# Mutating a nanobody against an eL8/eL30/eS12/Gadd45 domain protein

Target, a ribosomal protein eL8/eL30/eS12/Gadd45 domain-containing protein from Gemmatimonadota (possibly one domain of it): MAEGIPRPIPPPERALADILGLAARARALVHGTDMTRKAVREGEVRSVLLAGDAAPAQAQKLVPLLEARRVPFHVCLSREALGFAIGRGPVSAVGITNDSFAKRVAVLVAALSSPQG

Starting binder, a 123-residue nanobody: QLQLQESGPGLVKPSETLSLTCTVSGGSISSSYAKWGWIRQPPGKGLEWIGDISFGEWTVYNPSLENRVTISVDTSKNQFSLKLSSVTAADTAVYYCARKEWVFGSPKIKIVRGQGTLVTVSS

Structure prediction before any mutation:
């Protein structure tokens, strides 16, 4: 008798990774701390994702600038997961440069961090 | 110690606007790492996320509600608020405000939530 395995609910991280991949292909994000800082100074960035395991020095290069420019940011995923989602090696930061993608990402991040009931 | 307290009318008539305020004490509402949110639980149902406001007054709303929701902050009063327009009986729920914060090195977001306040939509 084959035993049935309950279908797992898709991981919320997969949905976020898929949206980030779409944003990368649409050229609606920049990646890496230095490119993100440059894009923030030029007013192009709508929101930032910081990897949860980003080095404090990398966060210190970026967060004060985000605060000064009033750009929202989210901390989620590992550097490896964030890089993989956009087709690259590990990255500490991604700047989303399109309002629609920034909103879609924010909704998914909020869903990951919301109580489930 | 950080505490959140919901306040507002417990009874709202259909078609009117539900309005709640969350008062934050024991901590500052100003933080770039914090998001300030509203969630609700209708009778007999699970928790439903309504929306968050973060640093720079940037908002994100549940798509199912976004046409009717406004979340705002008043930093001078250390408060943030919810307005939900055009209410129906389906909006009857316990409403909670919450602070969500991620801290580097932690796999989980830290959540502090108020006690909740029942809002009934009824004629």
């Amino acid at each position: 008798m084959a035993e049935g395995i309950p279908r797992p609910i898709p991981p919320p991280e997969r949905a976020l990774a898929d949206i980030l991949g779409l944003a990368a292909r649409a050229r609606a994000l920049v990646h890496g701390t230095d490119m993100t800082r440059k894009a923030v100074r030029e007013g192009e960035v709508r929101s930032v994702l910081l990897a949860g395991d980003a080095a404090p020095a990398q966060a210190q290069k970026l967060v004060p600038l985000l605060e000064a420019r009033r750009v929202p940011f989210h901390v989620c995923l590992s550097r490896e997961a964030l890089g993989f989602a956009i087709g690259r090696g590990p990255v500490s930061a991604v700047g989303i440069t399109n309002d629609s993608f920034a909103k879609r990402v924010a909704v998914l991040v909020a869903a990951l961090s919301s109580p489930q009931g | 110690q950080l505490q959140l307290q919901e306040s507002g009318p417990g009874l709202v008539k259909p078609s009117e606007t539900l309005s709640l305020t969350c008062t934050v004490s024991g901590g500052s509402i100003s933080s770039s790492y914090a998001k300030w949110g509203w969630i609700r639980q209708p009778p007999g149902k699970g928790l439903e996320w309504i929306g968050d406001i973060s640093f720079g007054e940037w908002t994100v709303y549940n798509p199912s509600l976004e046409n009717r929701v406004t979340i705002s902050v008043d930093t001078s009063k250390n408060q943030f608020s919810l307005k939900l327009s055009s209410v129906t009986a389906a909006d009857t729920a316990v409403y909670y405000c919450a602070r969500k914060e991620w801290v580097f090195g932690s796999p989980k977001i830290k959540i502090v939530r108020g006690q909740g306040t029942l809002v009934t939509v009824s004629s």

The site spanned a target strand, Phe73 to Val75, with nearby loops and helices bearing Val63, Glu67 and Lys103 to Ser113. All three CDR loops of the nanobody and part of its framework reached this surface. Numbering is sequential along each chain and follows no antibody scheme.

Every structure and change in binding described here was computed, not measured. Each design was built on and compared with the best so far, called the template. Mutated positions always belong to the binder.

## Ser32→Trp/Tyr33→Val

In CDR1, Ser32 hydrogen-bonded to target Glu67, and Tyr33 lay against target Val63 and Phe73. The mutated design was predicted to underperform the starting template by far. No reliable pose emerged, so contacts could not explain why, though crowding at 32 or a gap at 33 seemed plausible.

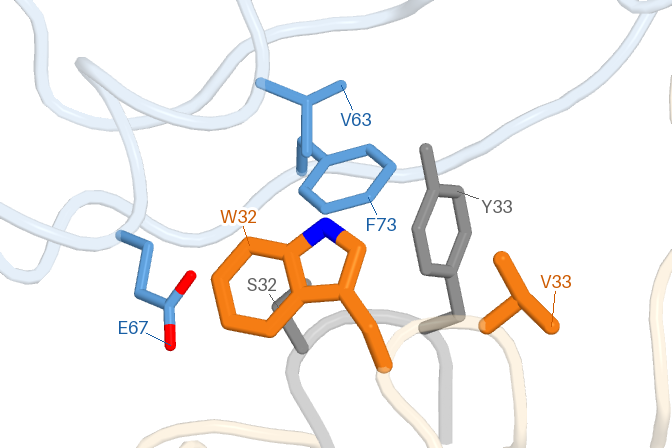
Ser32→Trp/Tyr33→Val, with old side chains in gray, new ones in orange, and target Val63, Glu67 and Phe73 in blue. Throughout, dashed lines are the polar contacts of just the one model drawn; only those that persist from model to model count as bonds in the text.

## Lys35→His/Trp102→Tyr

Lys35 in CDR1 hydrogen-bonded to the backbone of target Phe73 and touched His74; Trp102 in CDR3 met target Gly52 and Val75. This was probably a better binder, and it became the template. Both replacements kept those contacts, while target Lys103 traded a salt bridge with binder Glu66 for contact with binder Trp58. The new side chains may have fitted the strand more easily, but neither could be credited alone.

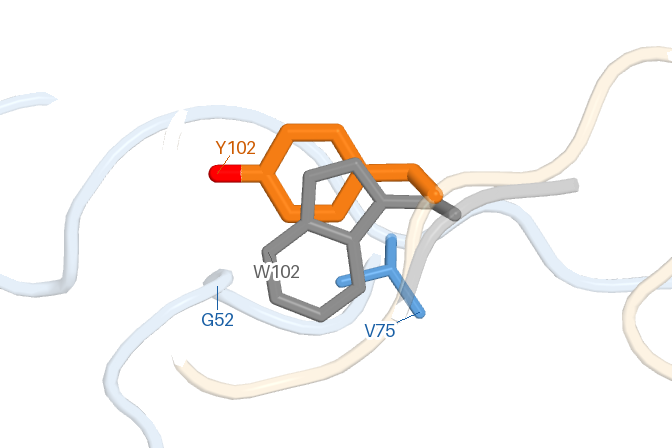
Trp102→Tyr beside target Gly52 and Val75.

## Ser31→Asp/Trp58→Ser

Ser31 in CDR1 had no lasting partner, whereas Trp58 in CDR2 covered target Ser47, Pro72, Ala102, Lys103 and Ala106. Carrying these mutations, the nanobody was predicted to bind far worse than the template. Asp31 stayed unengaged and Ser58 reached only Pro72, although the salt bridge returned. Lost ring packing may have contributed, as may the added charge.

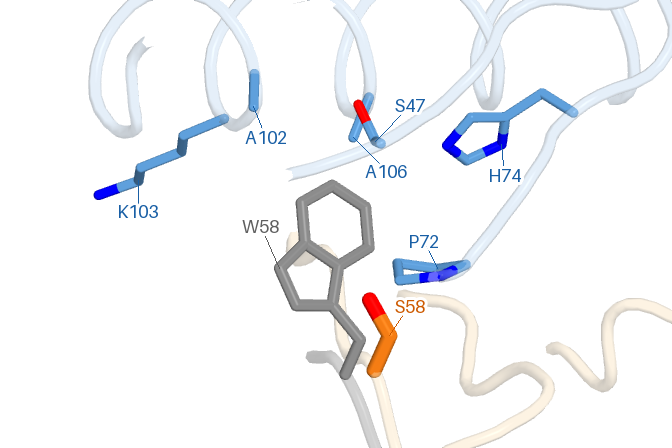
Trp58→Ser among target Ser47, Pro72, Lys103 and Ala106.

## His35→Arg/Tyr102→Trp

His35 held the backbone of target Phe73, and Tyr102 rested on target Gly52 and Val75. The pair was expected to weaken the complex greatly. Trp102 gained a hydrogen bond to the Val75 backbone, but Arg35 lost its own and only grazed target His74. Since the starting design had accommodated Trp102, suspicion fell on arginine, perhaps too bulky beside the strand.

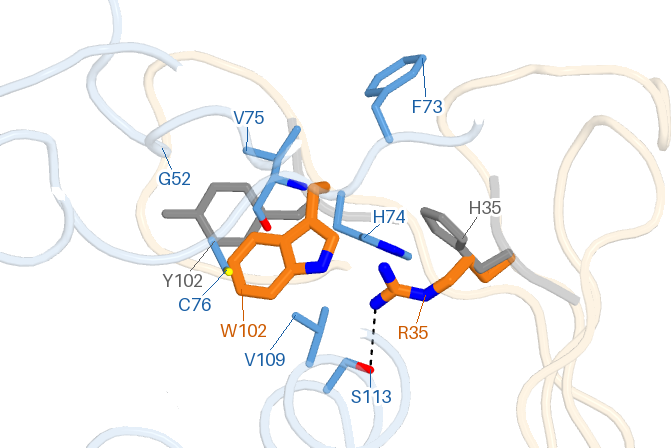
His35→Arg/Tyr102→Trp along target Phe73, His74 and Val75.

## Tyr33→Arg/Trp58→Thr

Tyr33 sat on target Val63, Phe73 and Val75, while Trp58 bridged target Pro72 and the Lys103 helix. These mutations likely disfavored complex formation strongly. Arg33 merely brushed Phe73, Thr58 kept only Pro72, and binder His35 left target His74. A charged side chain probably suited the hydrophobic patch poorly, though its effect was not isolated.

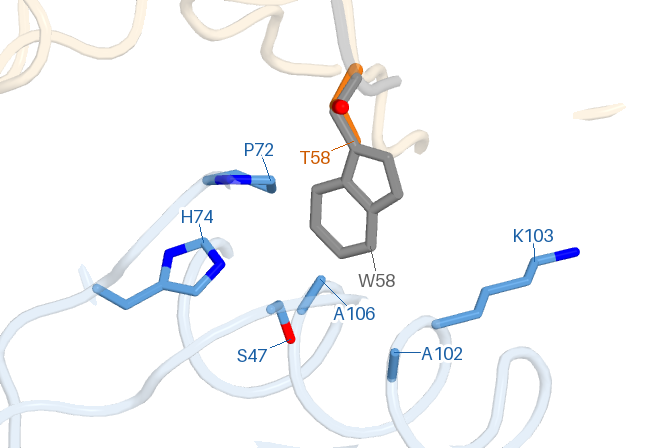
Trp58→Thr near target Pro72, Ala102, Lys103 and Ala106.

## Phe104→Leu/Pro107→Leu

In CDR3, Phe104 touched target Leu50, Gly52, Ala59 and Val75; Pro107 made no consistent contact. With both leucines in place, predicted binding rose, and this design became the template. Leu104 retained Leu50 and Ala59, Leu107 reached target Gly52 and Ser78, and binder Ser106 formed a backbone-to-backbone hydrogen bond with Gly52. Removing proline may have let CDR3 settle against the target loop, although either mutation could have driven the gain.

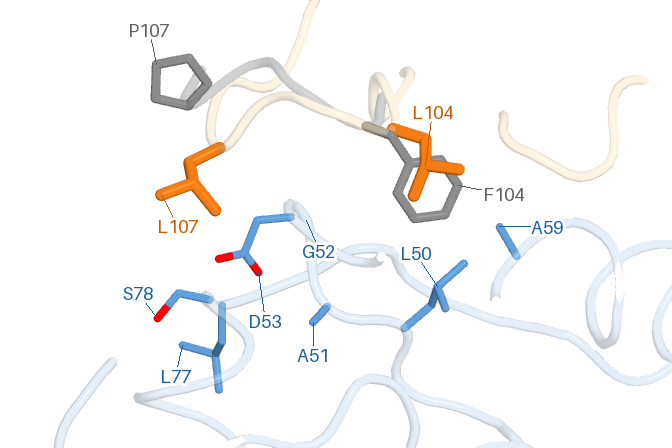
Phe104→Leu/Pro107→Leu with target Leu50, Gly52, Ala59 and Ser78.

## Ser54→Asn/Val103→Tyr

Ser54 in CDR2 skimmed target Pro72 and His74, and Val103 in CDR3 skimmed target Gly52. In the prediction, this design fell far short of the template. Neither larger residue made firm contact. Binder Thr59 lost its backbone hydrogen bond to target Lys103, and binder Leu104 left target Leu50, suggesting that extra bulk displaced the loops.

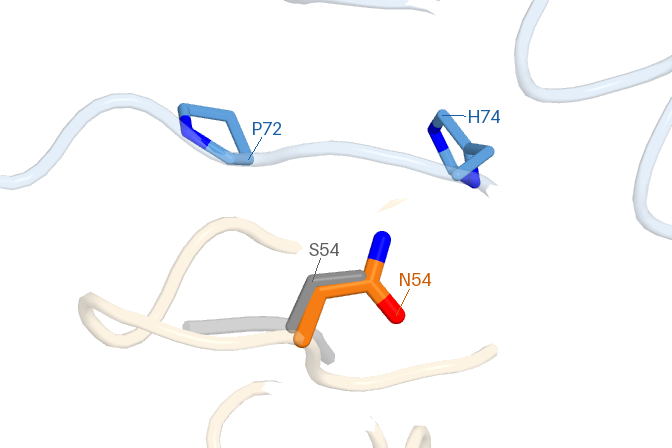
Ser54→Asn beside target Pro72 and His74.

## His35→Thr/Trp58→Thr

His35 bonded to the target strand, and Trp58 spread from target Pro72 to Ala106. The result was probably a much worse binder. Thr35, perhaps too short to reach the strand, had no stable contact, and Thr58 touched only Pro72. Binder Phe55 also lost target Arg70, and a restored salt bridge to target Lys103 evidently did not compensate.

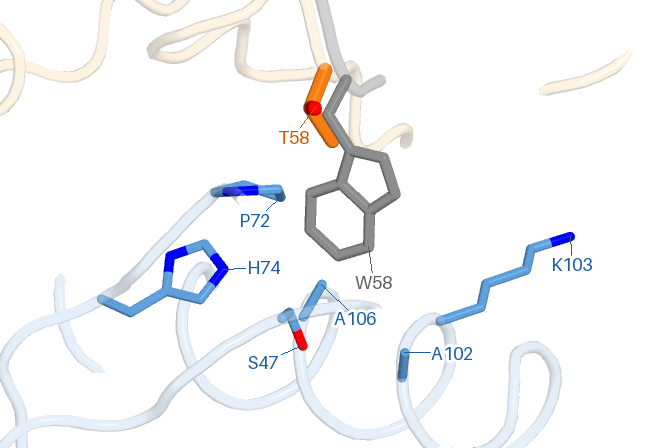
Trp58→Thr among target Ser47, Pro72, His74 and Lys103.

## Tyr33→Phe/Ser54→Asn

Tyr33 covered target Val63, Phe73 and Val75, while Ser54 lightly touched target Pro72 and His74. With this pair, the nanobody was predicted to bind worse than the template. Phe33 lost Val75 and Asn54 remained peripheral, although binder Tyr102 gained a hydrogen bond to His74. Asparagine had now appeared in two losses, hinting at a poor fit.

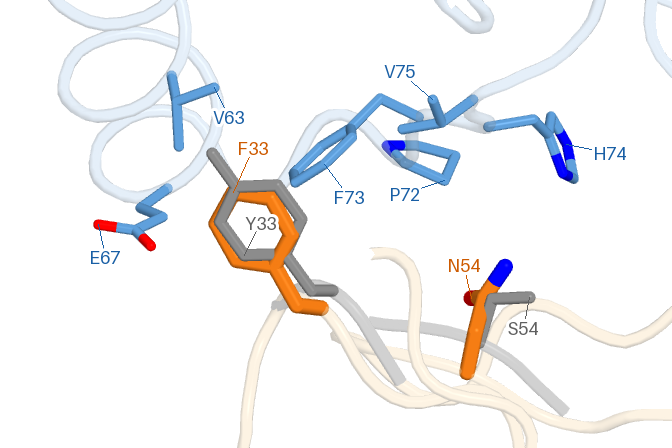
Tyr33→Phe/Ser54→Asn with target Val63, Pro72, Phe73 and Val75.

## Gly56→Ala/Ile109→Val

Gly56 in CDR2 scarcely reached target Arg70, and Ile109 in CDR3 leaned on target Ser113. These mutations were expected to strengthen the complex and were carried into the template. Val109 kept Ser113, while Ala56 settled against Arg70 and target Pro72. Neighboring Phe55 gained target Val71 and Phe73, plus a backbone hydrogen bond to Arg70. The added methyl group plausibly seated CDR2 more closely, though it was never tested alone.

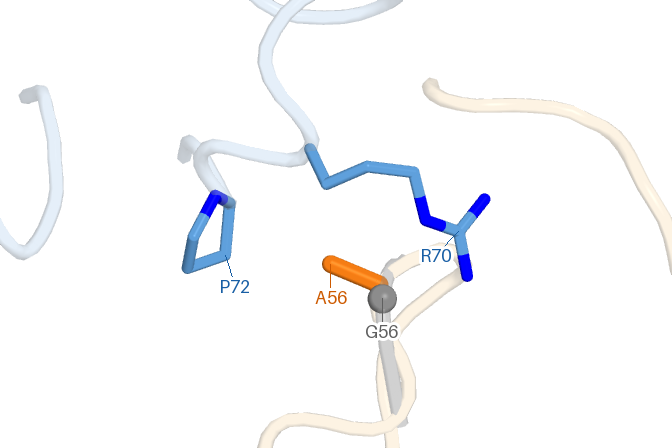
Gly56→Ala beside target Arg70 and Pro72.

## Phe55→Asn/Tyr102→Ser

Phe55 lay against target Glu67, Arg70, Val71 and Phe73; Tyr102 engaged target His74 and Val75. This design was computed to underperform the template. Asn55 only grazed Arg70, Ser102 kept just Val75, and the hydrogen bonds at both positions disappeared. Small polar groups apparently could not replace the rings' broad surfaces.

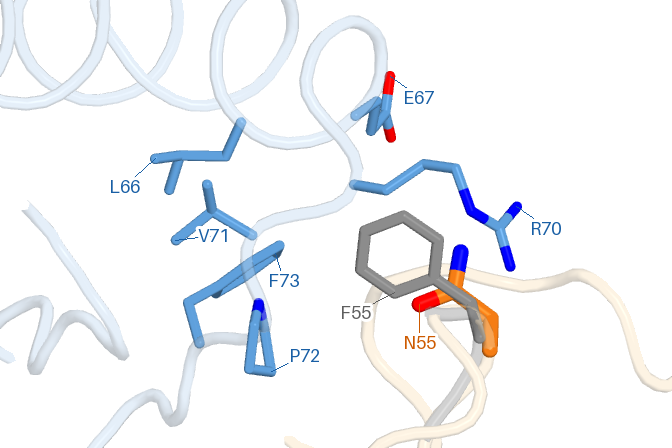
Phe55→Asn with target Glu67, Arg70, Val71 and Phe73.

## Phe55→Glu/Gly105→Leu

Phe55 occupied the patch around target Glu67 and Arg70, and Gly105 in CDR3 shared a backbone hydrogen bond with target Gly52. This was probably a far weaker binder. Glu55 hardly touched Arg70, and Leu105 exchanged the bond for contact with target Pro56, while binder Lys100 gained bonds to target Ala110 and Ser114. Repulsion from Glu67 and loss of glycine's flexibility were both plausible causes.

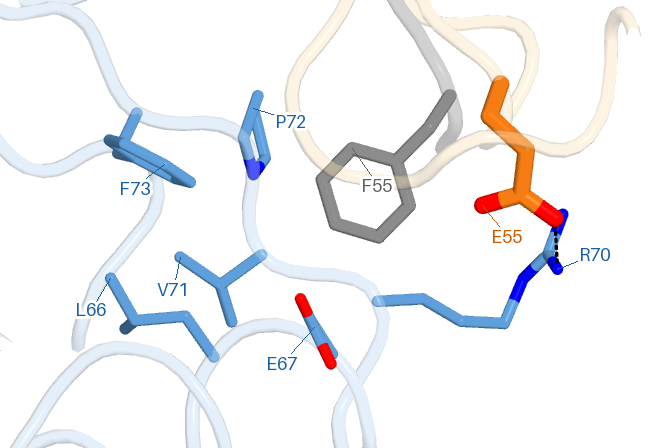
Phe55→Glu near target Glu67, Arg70 and Phe73.

## Val60→Ile/Gly105→Leu

Val60 in CDR2 rested on target Ala106 and Val107, and Gly105 bonded to target Gly52. Carrying both mutations, the nanobody was modelled as binding far worse than the template. Its placement was too uncertain to read contacts. Leu105 recurred from the previous loss, suggesting that the loop needed glycine, but Ile60 could not be cleared.

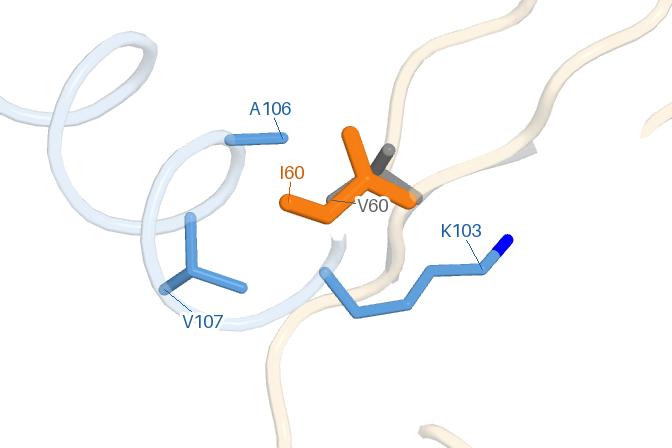
Val60→Ile, drawn in the template's pose, with target Lys103, Ala106 and Val107.

## Ser54→Thr/Lys100→Glu

Ser54 brushed target Pro72, and Lys100 in CDR3 brushed target Ala110 and Ser113. The mutations were expected to weaken the complex severely. No dependable pose was found, and such light original contacts did not explain the loss. Branching at 54 or charge reversal at 100 might have altered loop shape.

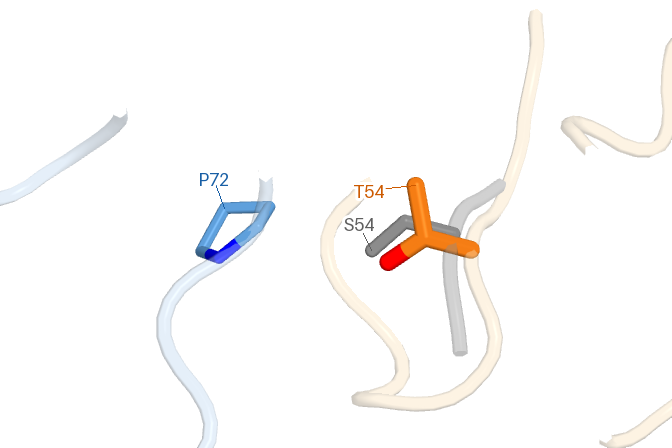
Ser54→Thr, drawn in the template's pose, beside target Pro72.

## Tyr33→Phe/Trp58→Ser

Tyr33 met target Val63, Phe73 and Val75, and Trp58 spanned target Ser47, Pro72 and the Lys103 helix. The pair likely left complex formation about unaffected, and the template was retained. Phe33 preserved its patch; Ser58 kept only Pro72, and binder Glu66 regained its salt bridge to Lys103. Trp58 was therefore dispensable here, and the contacts did not explain the contrast with its earlier replacements.

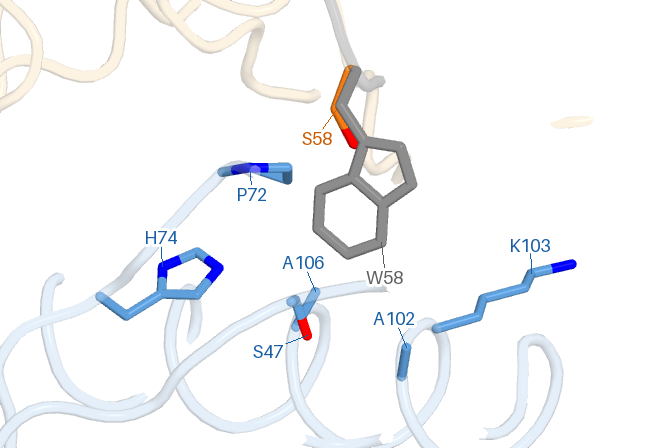
Trp58→Ser with target Ser47, Pro72, Ala102 and Lys103.

## His35→Tyr/Trp58→Ser

His35 engaged target Phe73 and His74, next to Trp58 on target Pro72. With these mutations in place, predicted binding fell sharply. The nanobody adopted a different pose, with both new residues contacting target Arg14 and Asp18. Because Ser58 had just been tolerated, tyrosine's bulk against the strand seemed the likelier cause.

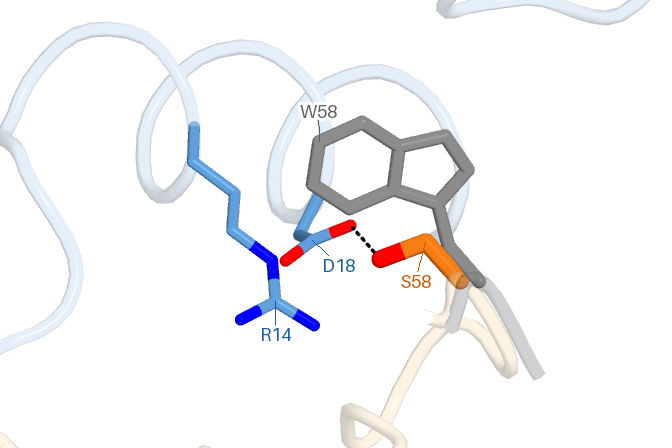
Trp58→Ser with target Arg14 and Asp18, the template overlaid on this design's pose.

## Ser32→Asn/Tyr33→Trp

Ser32 bonded to target Glu67, and Tyr33 covered the patch around target Phe73. This design was predicted to trail the template by a wide margin. It gave no trustworthy pose to interpret. Both side chains had grown, so CDR1 may have run out of room.

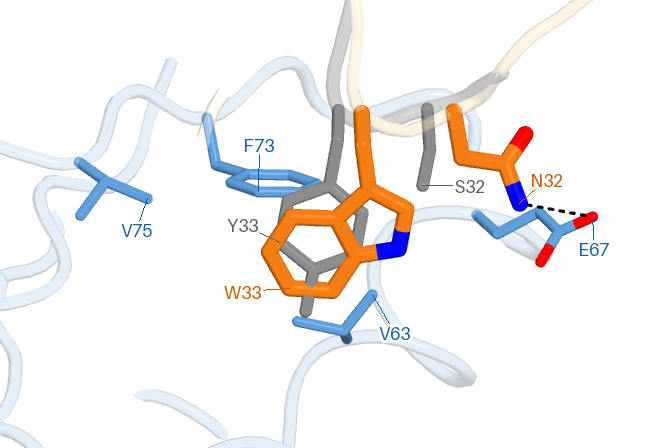
Ser32→Asn/Tyr33→Trp with target Val63, Glu67, Phe73 and Val75.

## Lys100→Val/Ile111→Asn

In CDR3, Lys100 lightly touched target Ala110 and Ser113, and Ile111 grazed Ser113. The design was probably a much poorer binder. It could not be placed reliably, leaving no contacts to explain the result. The original residues may have supported the base of the loop.

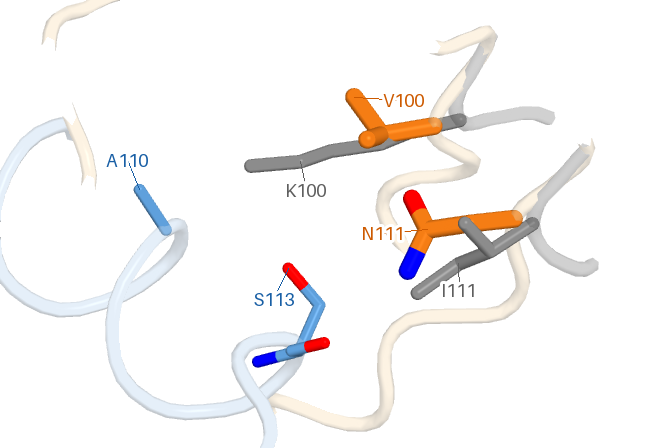
Lys100→Val/Ile111→Asn, drawn in the template's pose, with target Ala110 and Ser113.

## Leu107→Tyr/Ile111→Leu

Leu107 lay on target Gly52 and Leu77, while Ile111 just reached target Ser113. Carrying this pair, the nanobody was predicted to bind much like the template, which was kept. Tyr107 added target Ser78 and Leu111 met target Pro115, but binder Tyr33 lost target Val75. The gains and the loss may have cancelled.

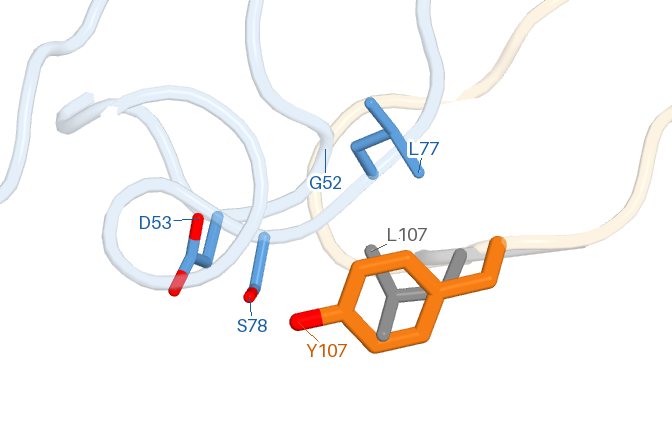
Leu107→Tyr beside target Gly52, Leu77 and Ser78.

## The resulting design

The best design carried Lys35→His/Gly56→Ala/Trp102→Tyr/Phe104→Leu/Pro107→Leu/Ile109→Val. It was predicted to bind far better than the starting nanobody, with a confidently modelled interface.

Final sequence: QLQLQESGPGLVKPSETLSLTCTVSGGSISSSYAHWGWIRQPPGKGLEWIGDISFAEWTVYNPSLENRVTISVDTSKNQFSLKLSSVTAADTAVYYCARKEYVLGSLKVKIVRGQGTLVTVSS

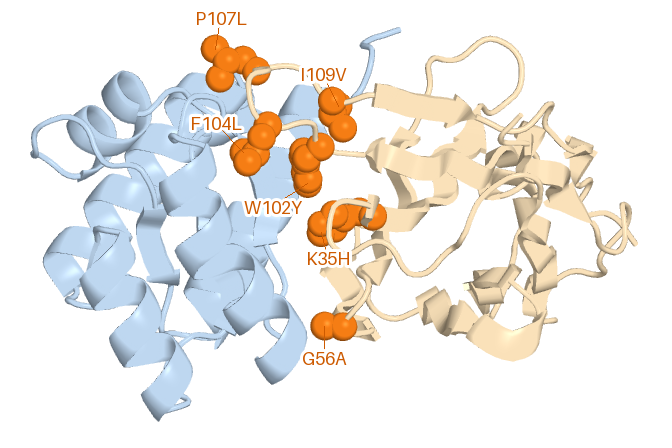
The final complex, with the target in pale blue, the binder in pale orange and side chains that differ from the start as orange spheres.

## What the target wants from a binder

The predictions favored rings along the target's Phe73 to Val75 strand: tyrosine or possibly phenylalanine at binder position 33, His35 bonding to the strand backbone, and Tyr102 against target His74. Beside these, they favored a small Ser32 bonding to target Glu67, with Phe55 and Ala56 against the target's Arg70 loop.

In CDR3, the preferred arrangement was Leu104, Gly105 bonding to target Gly52, and a sizeable side chain such as leucine or tyrosine at 107. Binder Trp49, Trp58, Val60, Pro63 and Val109 supplied nonpolar cover for the target helix from Ala102 to Ser113. Keeping Trp58 was the safer choice, although one design tolerated serine.

The predictions disfavored designs that enlarged binder residues 32, 54 or 105, put arginine, threonine or tyrosine at 35, placed valine, arginine or tryptophan at 33, made 55 polar, or replaced Lys100. Because mutations always came in pairs, each single-position preference remained an inference.